Researcher: What is the target, and where is the site?

Modeller: It is a YcfA family protein from the candidate phyla of bacteria, possibly a single domain. The site spans a helix, adjoining strands and nearby loops. All structures and binding outcomes here are computed estimates, not measurements.

Researcher: The target sequence is MKLPPSAKNITARRLISALKRDGFHLTTGRRGVLLFRHPDGRKVEVHFHHSGQTFPPKTLKAMIEDAAWTIEDLKRLKLIP

The starting binder, an antibody Fv, is VH: QVQLVQSGAEVKKPGSSVKVSCKASGGTLRKSVVSWVRQAPGQGLEWMGWINQELGLDNYAQKFQGRVIITADESSNTAYMELNSLKSEDTAVYYCAKSNNPLPPYDDDDDDEYTVIWGQGTMVTVSS VL: DIVLTQTPLSLPVSLGDQASISCRSSQSLLESDGNSYLHWYLQKPGQSPKLLIYKASNRASGVPDRFSGSGSGTDFTLKISRVEAEDLGVYFCSQETANGRSTFGAGTKLELK

H: and L: mark its heavy and light chains, each numbered sequentially. Unprefixed residues are the target's.

Take H:p.Glu54Thr and H:p.Asp58Glu in CDR-H2, with L:p.Asp33Ile in CDR-L1. The starting design has no reliable pose from which to read contacts. Gain or loss?

Modeller: A predicted loss. The pose stays uncertain, so contacts cannot explain it, and no single substitution can be blamed. The starting design remains the template, the best so far.

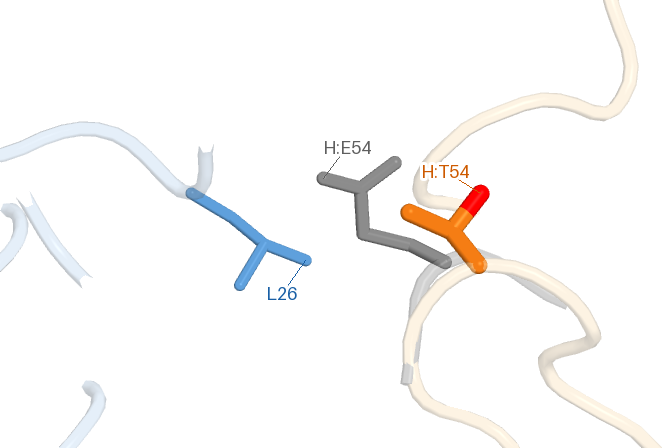
H:p.Glu54Thr near target Leu26, with the old binder overlaid on the new pose; in close-ups the old side chain is gray, the new one orange and target residues blue. In every panel, a dashed line is a polar contact in that particular model; the text goes by what most predictions agree on, which may be fewer bonds.

Researcher: L:p.Gly100Leu is in CDR-L3, where glycine has no assignable contacts. Verdict?

Modeller: Beneficial, by prediction, and it enters the template. A pose emerges with L:Leu100 against Leu26 and Gly29. The leucine probably supplies a hydrophobic anchor on this strand that glycine cannot.

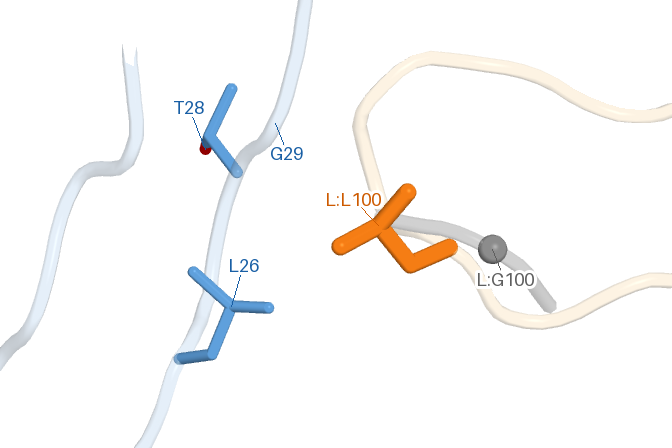
L:p.Gly100Leu with target Leu26, Thr28 and Gly29.

Researcher: H:Tyr106 in CDR-H3 rests on Gly32, Val33 and His49. Is H:p.Tyr106Phe an improvement?

Modeller: No, it is modelled as on par, so the template stands. Phenylalanine only grazes Phe48, suggesting that neither tyrosine's hydroxyl nor its packing contributes much.

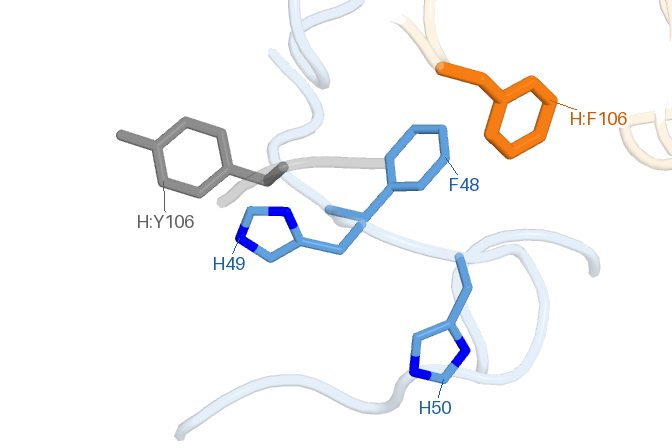
H:p.Tyr106Phe with target Phe48, His49 and His50, the old binder overlaid on the new pose.

Researcher: Is H:p.Tyr106Pro, replacing that same tyrosine, expected to increase affinity?

Modeller: Yes, an increase is expected, and this mutant becomes the template. Proline merely brushes Arg31, but L:Tyr37 now packs against Arg30 and L:Glu96 makes a backbone hydrogen bond to it. Proline restricts the backbone, so it may shape the loop in a way that helps the light chain settle.

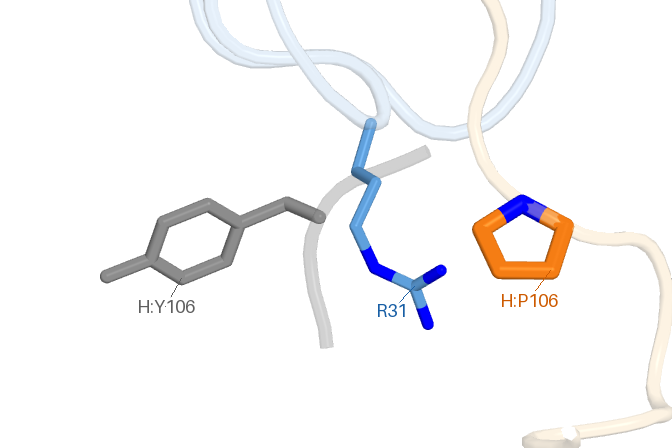
H:p.Tyr106Pro with target Arg31, the old binder overlaid on the new pose.

Researcher: H:Leu103 in CDR-H3 lies against Gly29 and pairs its backbone with those of Arg31 and Gly32. Is H:p.Leu103Tyr a gain or a loss?

Modeller: A large predicted loss, so leucine stays. Tyrosine still touches Gly29, but the backbone hydrogen bonds disappear. The bulkier ring probably holds the two loops apart.

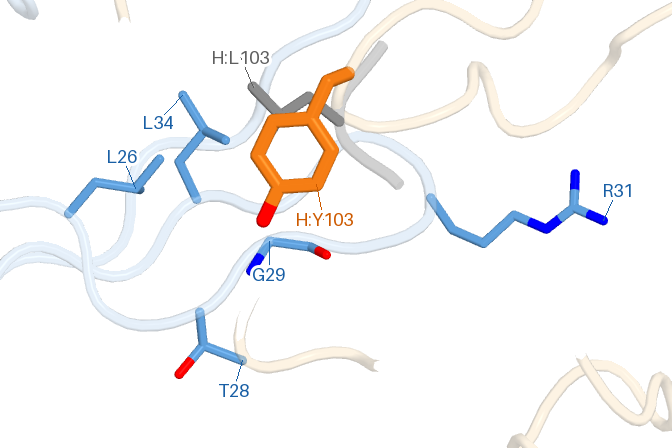
H:p.Leu103Tyr with target Leu26, Thr28, Gly29, Arg31 and Leu34.

Researcher: H:Pro106 has only its light touch on Arg31. Verdict on H:p.Pro106Trp?

Modeller: Detrimental in the model, and proline is retained. Tryptophan skims Gly32, while H:Asp112 loses its salt bridge to Arg31. Since none of the aromatics matches proline, loop shape seems to matter more here than side-chain surface.

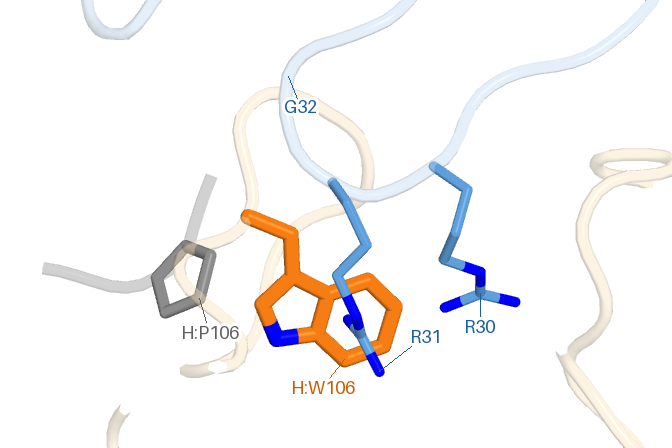
H:p.Pro106Trp with target Arg30, Arg31 and Gly32.

Researcher: H:Leu55 in CDR-H2 packs against Phe48. Does H:p.Leu55Tyr improve on the template?

Modeller: No, it is predicted to be a big step backward and is dropped. No dependable pose remains. A larger, rigid ring may simply not fit beside Phe48.

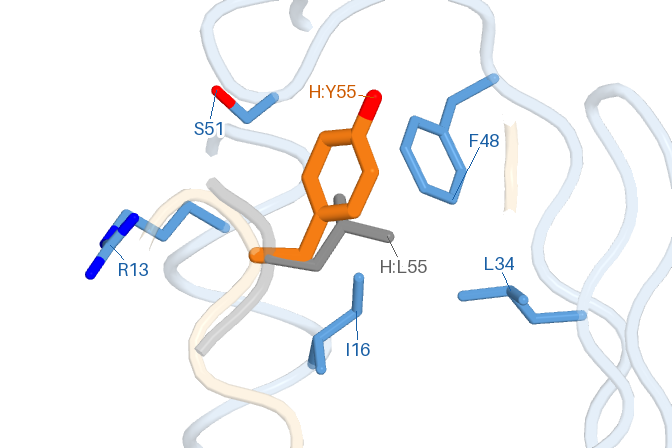
H:p.Leu55Tyr with target Arg13, Ile16, Leu34, Phe48 and Ser51.

Researcher: Consider H:p.Gly56Glu, L:p.Tyr37Gln and L:p.Leu100Thr together. The CDR-H2 glycine's backbone hydrogen-bonds to Lys20, the CDR-L1 tyrosine rests on Arg30, and the leucine covers Leu26, Thr28 and Gly29. Is higher affinity expected?

Modeller: No, a sharp decrease is expected, and the template is unchanged. The pose becomes uncertain. Making two packing residues smaller and more polar while adding a side chain at the glycine could all hurt, but their effects cannot be separated.

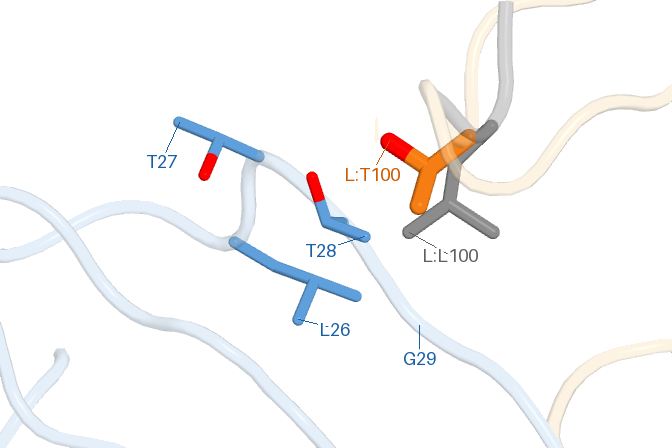
L:p.Leu100Thr with target Leu26, Thr27, Thr28 and Gly29.

Researcher: H:Glu54 makes a backbone hydrogen bond to Arg13, and both hydrogen-bonds to and packs against Ser51. Gain or loss for H:p.Glu54Asp?

Modeller: A predicted gain, carried forward. Aspartate keeps both hydrogen bonds and sheds the packing on Ser51. The shorter side chain may hold the same bond with less flexibility to lose, though the contacts alone do not explain the gain.

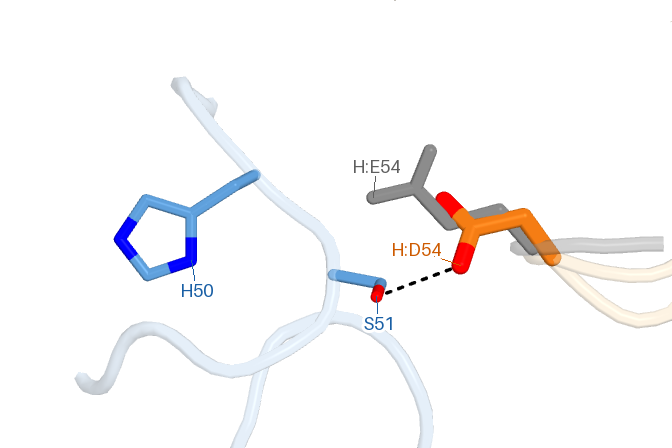
H:p.Glu54Asp with target His50 and Ser51.

Researcher: H:Leu57 in CDR-H2 sits against Ile16, Lys20 and Phe36. Verdict on H:p.Leu57Pro?

Modeller: Strongly detrimental, by prediction, so leucine stays. The mutant has no trustworthy pose. Proline probably cannot reach across that largely hydrophobic patch, and it may also distort the loop.

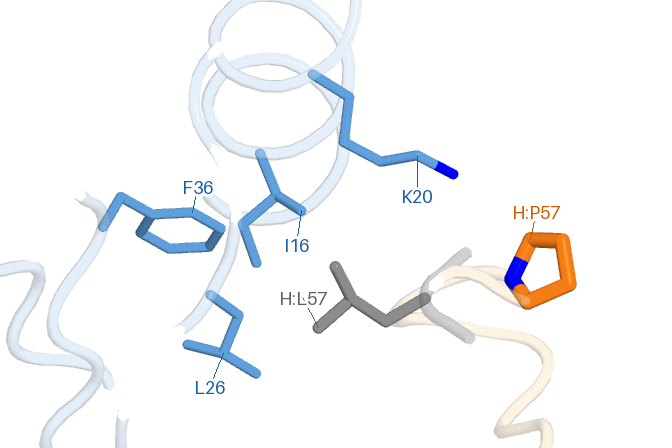
H:p.Leu57Pro with target Ile16, Lys20, Leu26 and Phe36, the mutant overlaid on the earlier pose.

Researcher: H:p.Pro102Ser, H:p.Pro104Ile and H:p.Asp111Trp come together in CDR-H3. H:Pro102 pairs backbones with Arg31, H:Pro104 rests on Phe48, and H:Asp111 has no steady partner. Is this an improvement?

Modeller: Yes, a predicted improvement, and all three join the template. Serine preserves the backbone pairing, isoleucine packs on Phe48, and H:Trp111 adds a backbone hydrogen bond to Arg31, while H:Pro106 loses touch with that arginine. Better hydrophobic packing or the added bond could be responsible, but no substitution is isolated.

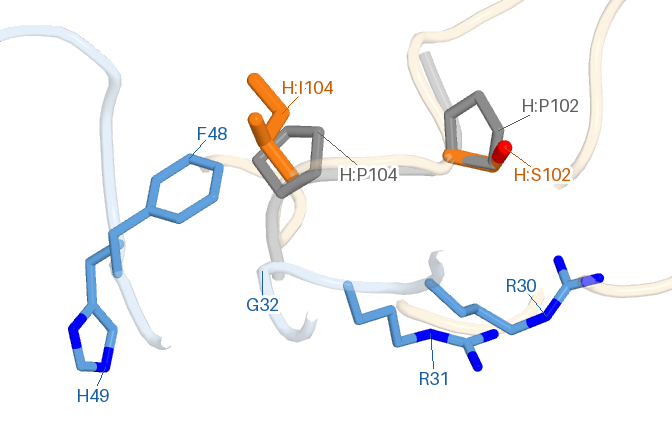
H:p.Pro104Ile and H:p.Pro102Ser with target Arg30, Arg31, Gly32, Phe48 and His49.

Researcher: H:Leu55 now contacts Ile16, Phe48 and Ser51. Is H:p.Leu55Phe expected to raise affinity?

Modeller: No, a large decrease is expected, and it is not kept. Phenylalanine touches the same residues, but CDR-H3 rearranges. H:Ile104 leaves Phe48, H:Pro105 trades Arg31 for Phe48, and H:Trp111 loses its bond to Arg31. As tyrosine also fares badly, ring bulk is the likely problem.

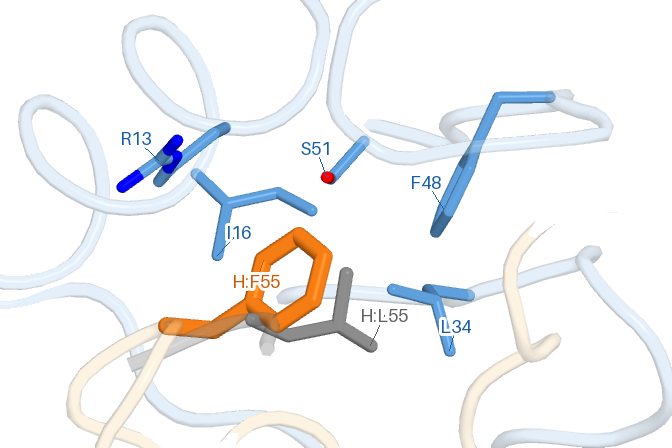
H:p.Leu55Phe with target Arg13, Ile16, Leu34, Phe48 and Ser51.

Researcher: H:Pro105 in CDR-H3 nestles against Arg31, Gly32 and His49. Is H:p.Pro105Ser a gain or a loss?

Modeller: A heavy predicted loss, so proline remains. Serine makes no lasting contact, H:Ser102 and H:Leu103 lose their backbone bonds to Arg31 and Gly32, and H:Leu103 leaves Leu34. H:Arg30 also comes near the like-charged Arg13. This proline probably both packs and braces the loop.

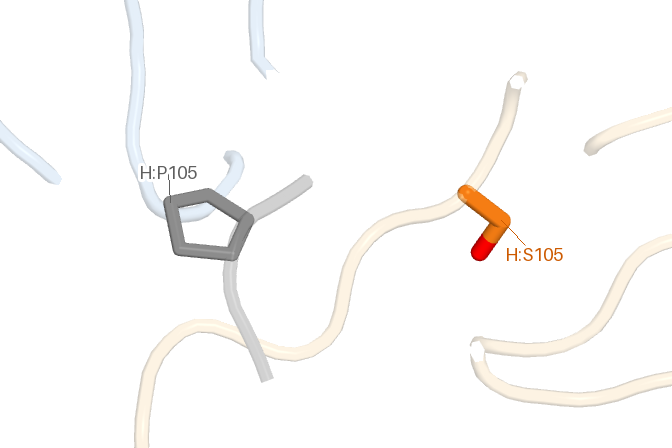
H:p.Pro105Ser, the old binder overlaid on the new pose, with no target residue near enough to draw.

Researcher: H:Gly56 has its backbone hydrogen bond to Lys20. Verdict on H:p.Gly56Ser?

Modeller: Detrimental, as modelled, and glycine stays. The bond survives and H:Asp54 gains a salt bridge to Arg13, but H:Arg30 approaches that same positive charge. Even a small side chain may shift the loop unfavorably.

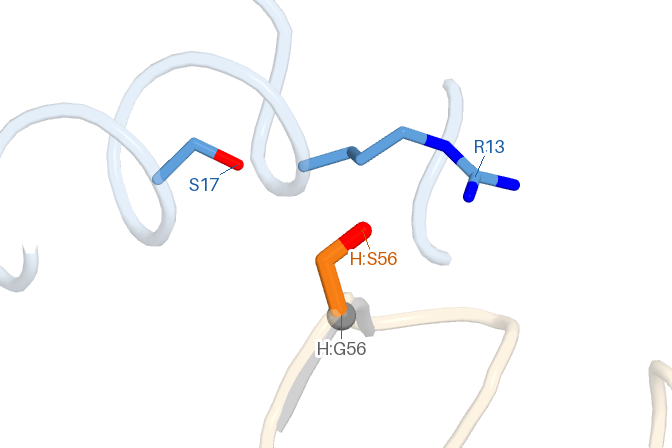
H:p.Gly56Ser with target Arg13 and Ser17.

Researcher: Is H:p.Gly56Phe, replacing the same Lys20-bonded glycine, an improvement?

Modeller: No, the prediction is a major step backward, leaving the template as it is. Phenylalanine lies on Arg13 and the Lys20 bond is gone. The same salt bridge and like-charge pairing appear as with serine. The position seems to need glycine's small size or backbone freedom, with greater bulk costing more.

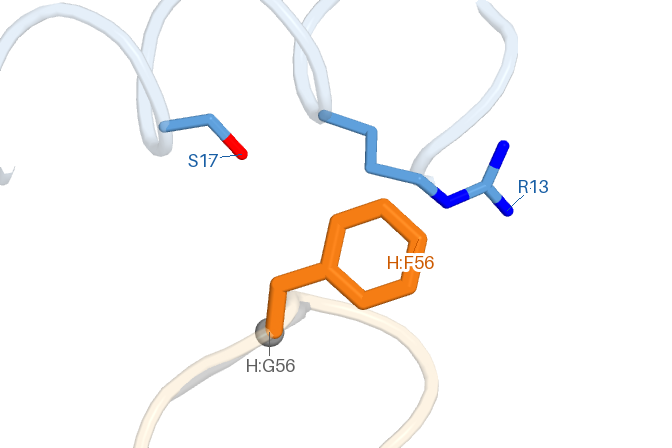
H:p.Gly56Phe with target Arg13 and Ser17.

Researcher: Which design is best overall?

Modeller: The one carrying L:p.Gly100Leu, H:p.Tyr106Pro, H:p.Glu54Asp, H:p.Pro102Ser, H:p.Pro104Ile and H:p.Asp111Trp. It is predicted to bind far better than the start, with a confidently modelled interface.

Its sequence is VH: QVQLVQSGAEVKKPGSSVKVSCKASGGTLRKSVVSWVRQAPGQGLEWMGWINQDLGLDNYAQKFQGRVIITADESSNTAYMELNSLKSEDTAVYYCAKSNNSLIPPDDDDWDEYTVIWGQGTMVTVSS VL: DIVLTQTPLSLPVSLGDQASISCRSSQSLLESDGNSYLHWYLQKPGQSPKLLIYKASNRASGVPDRFSGSGSGTDFTLKISRVEAEDLGVYFCSQETANLRSTFGAGTKLELK

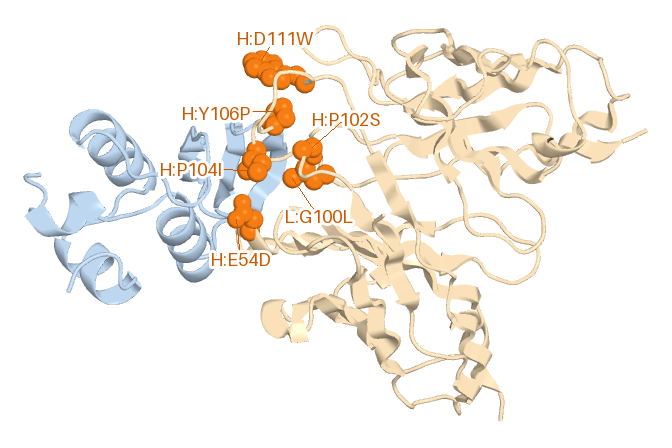
The whole final complex, with the target pale blue, the binder pale orange and side chains that differ from the start as orange spheres.

Researcher: What does this target want from a binder?

Modeller: The predictions favor aliphatic side chains on its hydrophobic patches: L:Leu100 on Leu26 and Thr28, H:Leu103 on Gly29 and Leu34, H:Leu55 on Ile16 and Phe48, H:Leu57 on Ile16 and Phe36, and H:Ile104 on Phe48. In CDR-H2 they also favor a short acid, H:Asp54, bonded to Ser51, and glycine at H:56 beside Lys20.

The stretch from Gly29 to Gly32 is held through backbone hydrogen bonds from H:Ser102, H:Leu103 and L:Ala98, with prolines at H:105 and H:106 probably setting the shape of CDR-H3. Its arginines meet acids, L:Glu31 at Arg30 and L:Asp33 at Arg31, while L:Tyr37 contacts both, though none of these three is varied alone.

The predictions argue against aromatic rings at H:55 and H:103, side chains at H:56, proline at H:57, giving up the prolines at H:105 or H:106, and probably shifts that bring positive charge close to Arg13.